# Mutating a nanobody against the exodeoxyribonuclease 7 small subunit

The target is the small subunit of exodeoxyribonuclease 7 from Chloroflexota. The site is a mostly helical surface where hydrophobic side chains lie among lysines and acidic residues.

Target sequence: MTNKNKSSFEAKIEKIEKIIDNLQSSQVGIDDSLILLEEAQNLAIECNKILSDAELKFSELREKFSSNDNLENH

Starting nanobody (VHH): EVQLVESGGGVVQPGGSLRLSCAASGFTFDLFSMAWYRQAAGIERELIASIDTVDTTDYVDSVKGRFTISRDNSENTMYLQMNSLRAEDTGLYYCARIRGPTKEPDYWGQGTLVTVSS

Predicted starting complex, target first:
């Protein structure tokens, strides 16, 4: 079983792409089109949250390496 | 036309197992979240398990560890594997399609009856 967190990001991106393809290629009713568009927006928000968490972790690592490099001017 | 058709209900003894199926048609199945609800006598319909468009699942506490929701997008079918059944699991089990941002059901099946009795 693969790591759920990693496949979750990629799975969300793939689903967004499929939603967009479905909206572009079919004549669905306005109600279902709105539902699908809102689902794509929700997935995008979740993806942005994953990216923001990753950026925070990288910033914490960068600060640790900068602290090690900035061992005083003494 | 959106249709949801449940099957697999029946009579089973306590401790037994059943597998419910929900055959979906009339929409792009894998682009919608799906859920199972149940209704016991004298109680409103309650959400018991859900599965989203990326196969993330959620369960109410009373069925965790005993029930497993799954979906087969190539067959447009959702499943509920019910193990270690108890008398309190008796009720009508409904398949539902979930409206995205509100998380509310917008289409229901007819229900399939599960009776757990000795």
């Amino acid at each position: 079983m693969t790591n759920k967190n990693k496949s979750s990001f990629e799975a969300k991106i793939e689903k967004i792409e499929k939603i967009i393809d479905n909206l572009q290629s079919s004549q669905v009713g306005i109600d279902d089109s709105l539902i699908l568009l809102e689902e794509a927006q929700n997935l995008a928000i979740e993806c942005n949250k994953i990216l923001s968490d990753a950026e925070l972790k990288f910033s914490e690592l960068r600060e640790k390496f900068s602290s090690n490099d900035n061992l005083e001017n003494h | 036309e959106v249709q949801l058709v449940e099957s697999g209900g029946g009579v089973v003894q306590p401790g037994g197992s059943l597998r419910l199926s929900c055959a979906a048609s009339g929409f792009t199945f894998d682009l919608f979240s799906m859920a199972w609800y149940r209704q016991a006598a004298g109680i409103e319909r309650e959400l018991i398990a859900s599965i989203d468009t990326v196969d993330t699942t959620d369960y109410v506490d009373s069925v965790k560890g005993r029930f497993t929701i799954s979906r087969d997008n190539s067959e447009n079918t959702m499943y509920l594997q019910m193990n270690s059944l108890r008398a309190e699991d008796t009720g009508l089990y409904y398949c539902a399609r979930i409206r995205g941002p509100t998380k509310e059901p917008d289409y229901w099946g007819q229900g399939t009856l599960v009776t757990v009795s000795s």

All structures and binding outcomes here come from computation, not measurement. Numbering runs sequentially along each chain, without an antibody scheme.

The nanobody meets the target through its three binding loops, CDR1, CDR2 and CDR3. Every mutation is in the nanobody, and each mutant is compared with the reference, the best design so far, which is initially the starting sequence.

## What do glutamate in place of Phe32 and isoleucine in place of Thr53 do?

Result: The mutant scores below the reference and has no reliable pose. In CDR1, Phe32 rests against target Asp32, Ile35 and Leu36; in CDR2, Thr53 hydrogen-bonds to target Glu39. Either charge repulsion at 32 or the lost hydroxyl at 53 could be responsible.

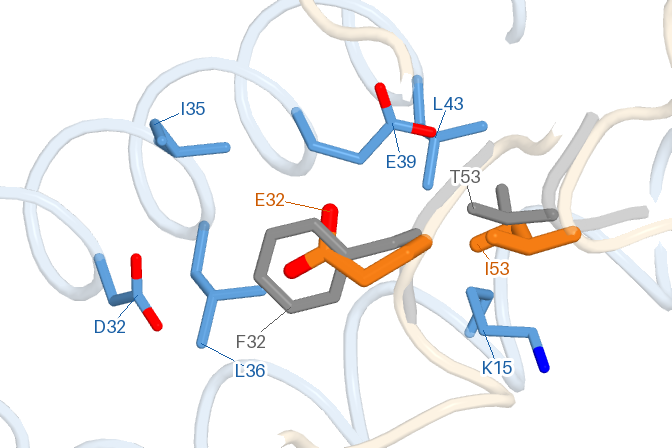
Glu32 and Ile53 overlaid on the reference pose near target Asp32, Ile35 and Glu39, with old side chains gray, new ones orange and target residues blue. In every panel, a dashed line is a polar contact in that particular model; the text follows the consensus of the predictions, so the two can differ.

## How does alanine in place of Pro101 fare?

Result: It comes out behind in the prediction. Pro101, in CDR3, lies against target Glu38. Alanine may weaken that contact or loosen the loop, but the mutant's placement is too uncertain to tell.

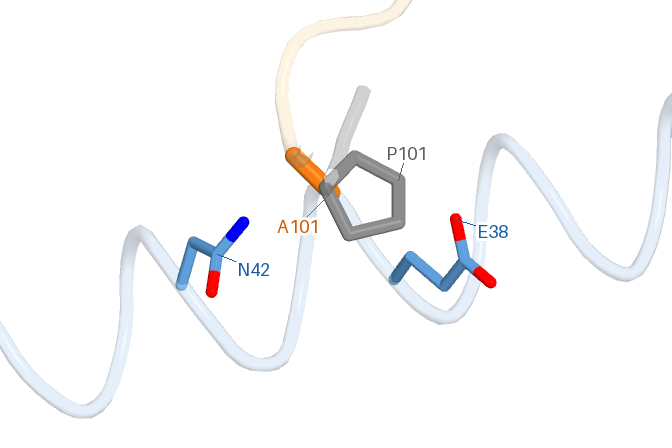
Alanine in place of Pro101, with target Glu38 and Asn42.

## What about tryptophan in place of Asp30 and aspartate in place of Leu31?

Result: This CDR1 pair scores below the reference, with no dependable pose. Asp30 forms salt bridges with target Lys15 and Lys18, while Leu31 nestles against a patch including target Ile19 and Leu36. Both charge pairing and hydrophobic packing probably suffer.

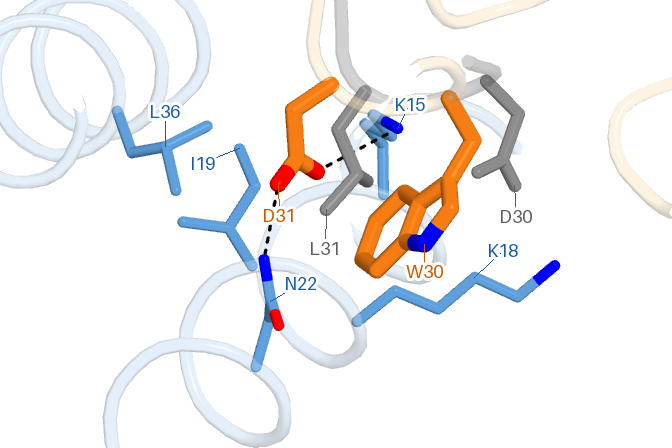
The new Trp30 and Asp31, with target Lys15, Lys18, Ile19 and Leu36.

## What does threonine in place of Val54 do?

Result: The prediction puts it behind. Val54, in CDR2, touches target Ala11 and Lys12. Threonine has a similar shape but trades a methyl for a hydroxyl, so this spot may prefer a nonpolar group, though no trustworthy pose confirms it.

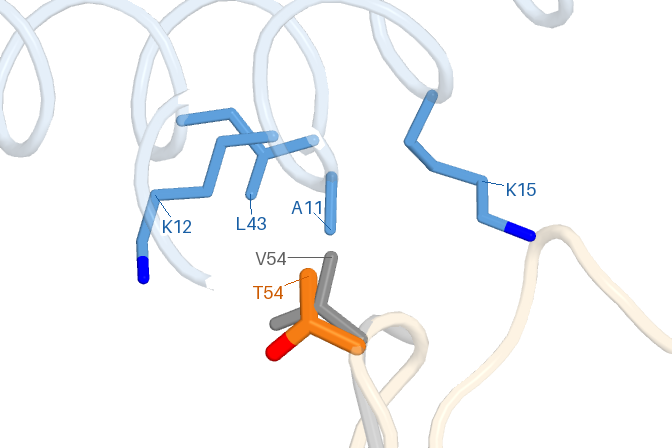
Threonine in place of Val54, overlaid on the reference pose near target Ala11 and Lys12.

## How does tryptophan in place of Leu31 fare?

Result: It scores below the reference and cannot be placed with confidence. Leucine fits among target Lys15, Lys18, Ile19, Asn22 and Leu36. Tryptophan is also hydrophobic, but its rigid double ring is probably too large for this space.

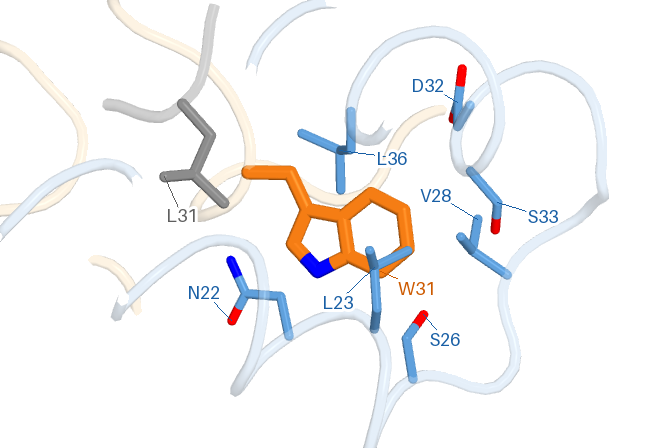
Tryptophan in place of Leu31, with target Asn22, Val28 and Leu36.

## What do valine in place of Ile98 and serine in place of Gly100 do?

Result: The mutant comes out ahead in the prediction, and both CDR3 mutations are carried forward. Gly100 only grazes target Ile35 and Glu39, whereas Ser100 makes a backbone hydrogen bond with target Asn42. Nanobody Pro101 loses its contact with target Glu38. Neither residue at 98 touches the target consistently, but valine could affect loop shape, so serine cannot take sole credit.

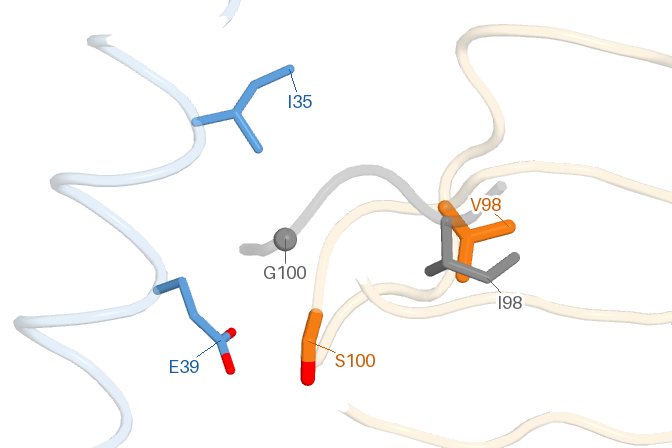
The new Val98 and Ser100, with target Ile35 and Glu39.

## What about proline in place of Thr28?

Result: It scores above the reference and is kept. This CDR1 position exchanges a hydrogen bond to target Asn22 for packing against target Val28, in a loop. Proline's nonpolar ring suits valine and may also steady CDR1.

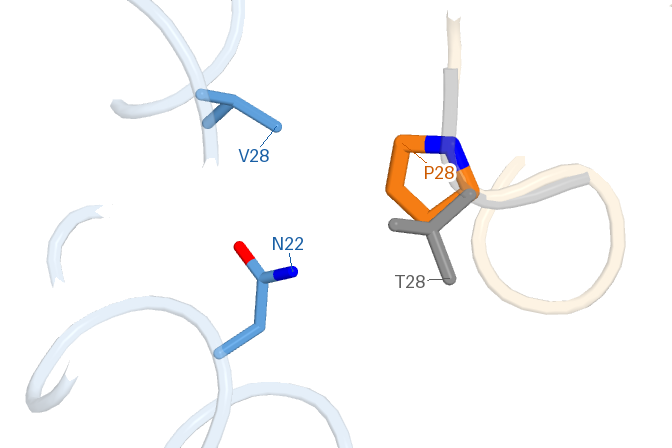
Proline in place of Thr28, with target Asn22 and Val28.

## What does serine in place of Asp30 do?

Result: The mutant falls far behind in the prediction, and its pose is uncertain. Serine is small and polar but uncharged, so it cannot replace the salt bridges to target Lys15 and Lys18. The negative charge appears to matter.

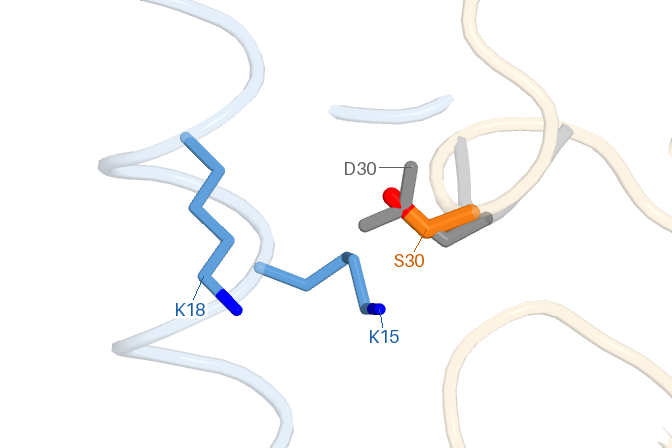
Serine in place of Asp30, with target Lys15 and Lys18.

## How do serine in place of Thr53 and asparagine in place of Ser100 fare?

Result: They score about level with the reference and are not kept. Ser53 preserves threonine's hydrogen bond to target Glu39 and adds one involving the backbone. Ser100 only brushes target Glu39 and Asn42 in the current reference; Asn100 hydrogen-bonds to the first and lies against the second. Nanobody Ser33 and Val54 also gain contacts, yet the additions bring no predicted benefit.

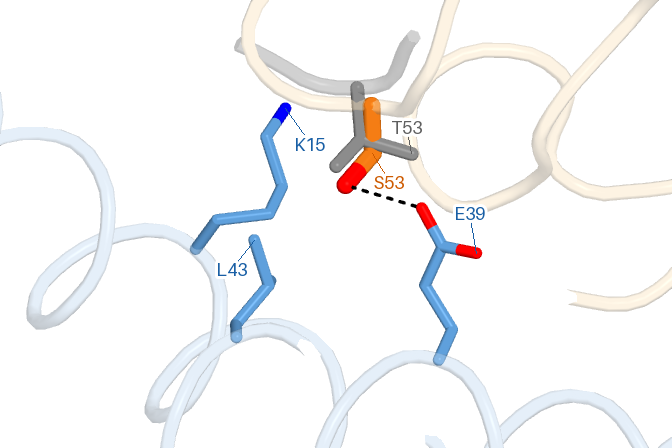
Serine in place of Thr53, with target Lys15, Glu39 and Leu43.

## What about tyrosine in place of Thr53?

Result: It scores far below the reference. Tyrosine reaches target Leu43 but gives up the hydrogen bond to target Glu39. Nanobody Asp30 also loses its salt bridge to target Lys15, and Val54 leaves target Ala11 and Lys12. The bulky ring seems to disturb its neighbors.

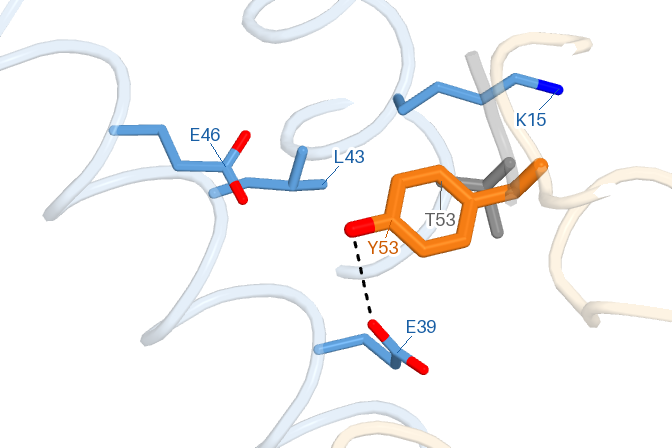
Tyrosine in place of Thr53, with target Lys15, Glu39 and Leu43.

## What do asparagine in place of Asp30 and tryptophan in place of Leu31 do?

Result: The pair comes out far behind in the prediction, without a credible pose. Asparagine lacks the charge that pairs with target Lys15 and Lys18, and tryptophan may crowd leucine's niche. Their effects cannot be separated here.

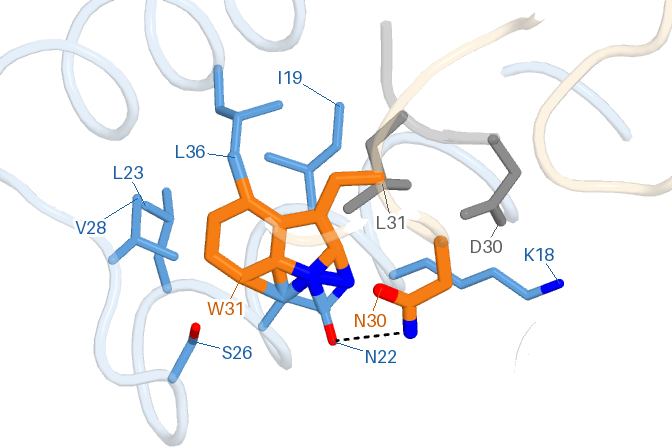
The new Asn30 and Trp31, with target Lys18, Ile19, Asn22 and Leu36.

## How does aspartate in place of Leu31 fare alone?

Result: It scores far below the reference, and no reliable pose emerges. Leucine covers target Ile19 and Leu36. Burying a carboxylate there would probably strip away its water with little compensation.

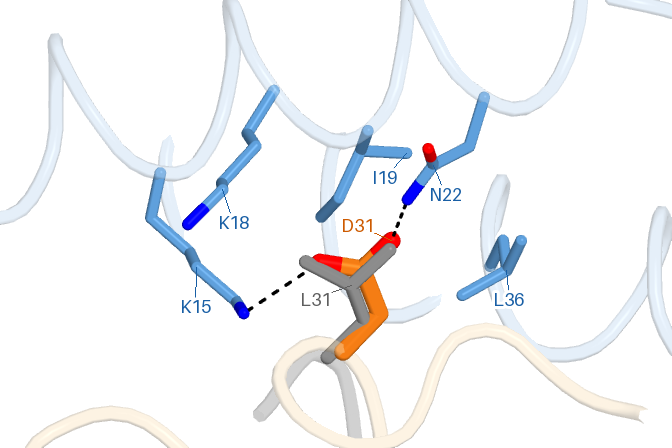
Aspartate in place of Leu31, with target Ile19, Asn22 and Leu36.

## What about glutamine in place of Leu31 and valine in place of Phe32?

Result: The prediction leaves this mutant far behind, its placement unresolved. Leu31 and Phe32 together cover target Ile19, Ile35 and Leu36. A polar residue beside a smaller hydrophobic one likely covers that patch poorly.

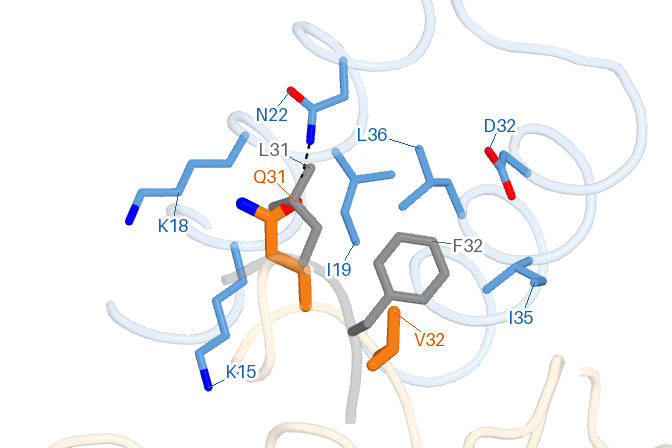
The new Gln31 and Val32, with target Ile19, Ile35 and Leu36.

## What do asparagine in place of Thr56 and leucine in place of Val98 do?

Result: The mutant roughly ties with the reference, which stays unchanged. Thr56, in CDR2, has no lasting contact, and Asn56 only skims target Lys12; position 98 still makes no consistent contact. Nanobody Leu31 gains a contact with target Lys15 and Ser100 a hydrogen bond to target Glu39, while Arg99 loses a salt bridge to target Glu38. These changes may cancel out.

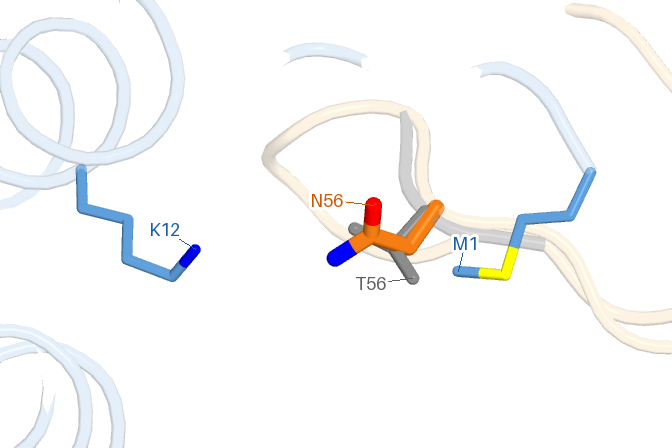
Asparagine in place of Thr56, with target Met1 and Lys12.

## How does glutamine in place of Leu31 fare alone?

Result: It scores far below the reference, with no convincing pose. Even with nanobody Phe32 intact, a polar amide seems a poor substitute for leucine against target Ile19 and Leu36.

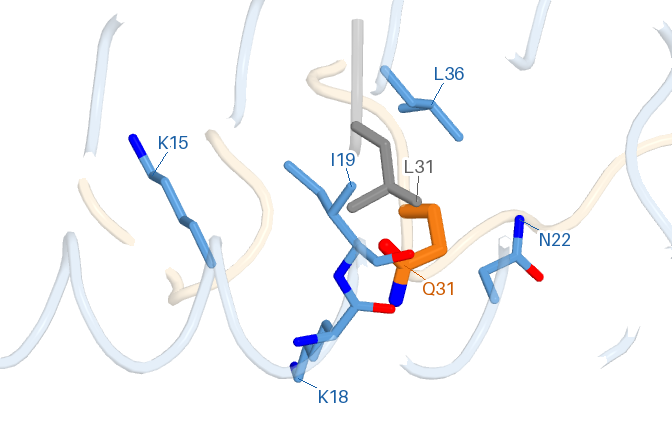
Glutamine in place of Leu31, with target Ile19, Asn22 and Leu36.

## What does tryptophan in place of Pro101 do?

Result: It comes out ahead in the prediction and joins the reference. Proline makes only glancing contact with target Asn42. Tryptophan spreads across target Asn42, Ile45 and Glu46 and hydrogen-bonds to Glu46, while nanobody Ser100 gains a hydrogen bond to target Glu39. A broad ring with an NH donor appears well suited to this partly polar stretch of helix.

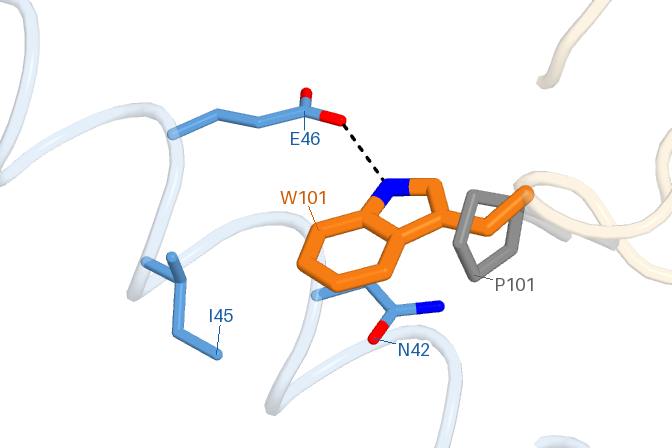
Tryptophan in place of Pro101, with target Asn42, Ile45 and Glu46.

## What about tyrosine in place of Asp30?

Result: The mutant scores far below the reference and cannot be positioned reliably. Aromatic rings can interact with lysines, but tyrosine apparently cannot make up for the salt bridges to target Lys15 and Lys18.

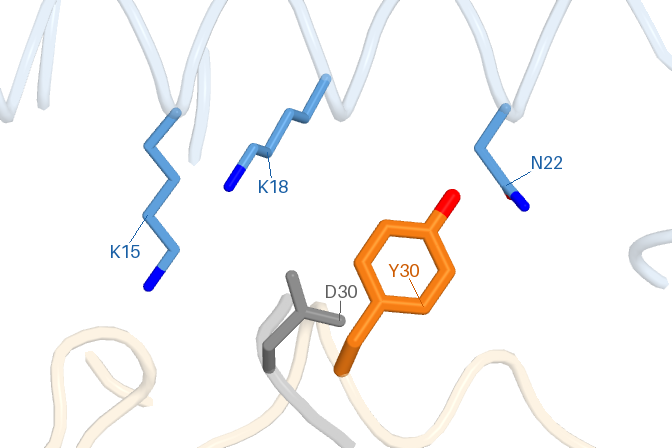
Tyrosine in place of Asp30, with target Lys15, Lys18 and Asn22.

## How does glycine in place of Leu31 fare?

Result: It ends up far behind in the prediction. Leucine's packing dwindles to faint contact with target Asn22 and Leu36, and the nanobody shifts. Its Asp30 and Thr53 lose contacts with target Lys15. New contacts, including a salt bridge from nanobody Asp52 to that lysine, do not compensate, suggesting that leucine anchors the pose.

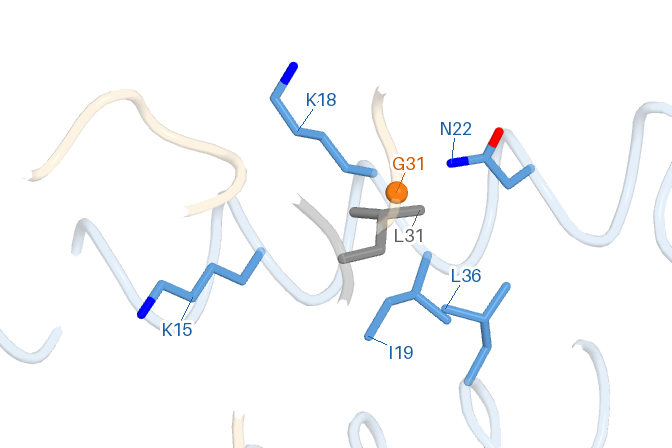
Glycine in place of Leu31, with target Ile19, Asn22 and Leu36.

## What do phenylalanine in place of Thr53 and glycine in place of Ser100 do?

Result: Together they score far below the reference, with the pose left in doubt. Thr53 and Ser100 both hydrogen-bond to target Glu39, and neither replacement has a hydroxyl. Bulk at 53 may also interfere, as tyrosine suggests, but neither mutation is isolated here.

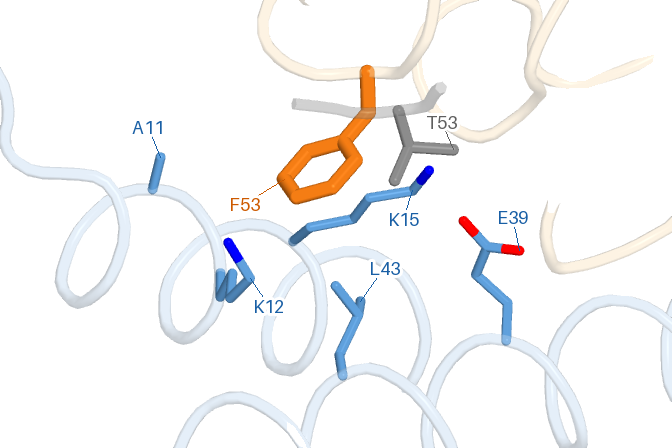
Phenylalanine in place of Thr53, with target Lys15, Glu39 and Leu43.

## The final design and what this target wants

The best design has proline in place of Thr28, valine in place of Ile98, serine in place of Gly100 and tryptophan in place of Pro101. It scores far above the start, and its interface is predicted with confidence.

Final nanobody: EVQLVESGGGVVQPGGSLRLSCAASGFPFDLFSMAWYRQAAGIERELIASIDTVDTTDYVDSVKGRFTISRDNSENTMYLQMNSLRAEDTGLYYCARVRSWTKEPDYWGQGTLVTVSS

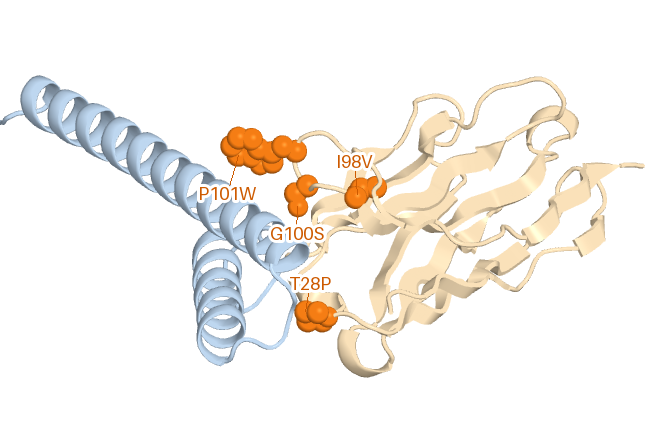
The final complex, with the target pale blue, the nanobody pale orange and the side chains that differ from the start as orange spheres.

The predictions favor a CDR1 that combines charge with hydrophobic fit: an acidic residue at 30 for target Lys15 and Lys18, and leucine at 31 for target Ile19 and Leu36. Phe32 extends that packing, although it is never mutated alone, and proline at 28 adds contact with target Val28.

In CDR2, they favor a small hydroxyl-bearing residue at 53 for target Glu39 and nonpolar valine at 54. In CDR3, they favor tryptophan at 101 against target Asn42, Ile45 and Glu46, along with the pairing of Val98 and Ser100. Nanobody Arg97 and Arg99 form modelled salt bridges with target Asp32 and Glu38, respectively, but neither is tested directly.

The predictions argue against removing the charge at 30, against making 31 polar, charged, much larger or much smaller, and against an aromatic ring at 53. Added contacts alone do not ensure stronger predicted binding, especially when they displace these central ones.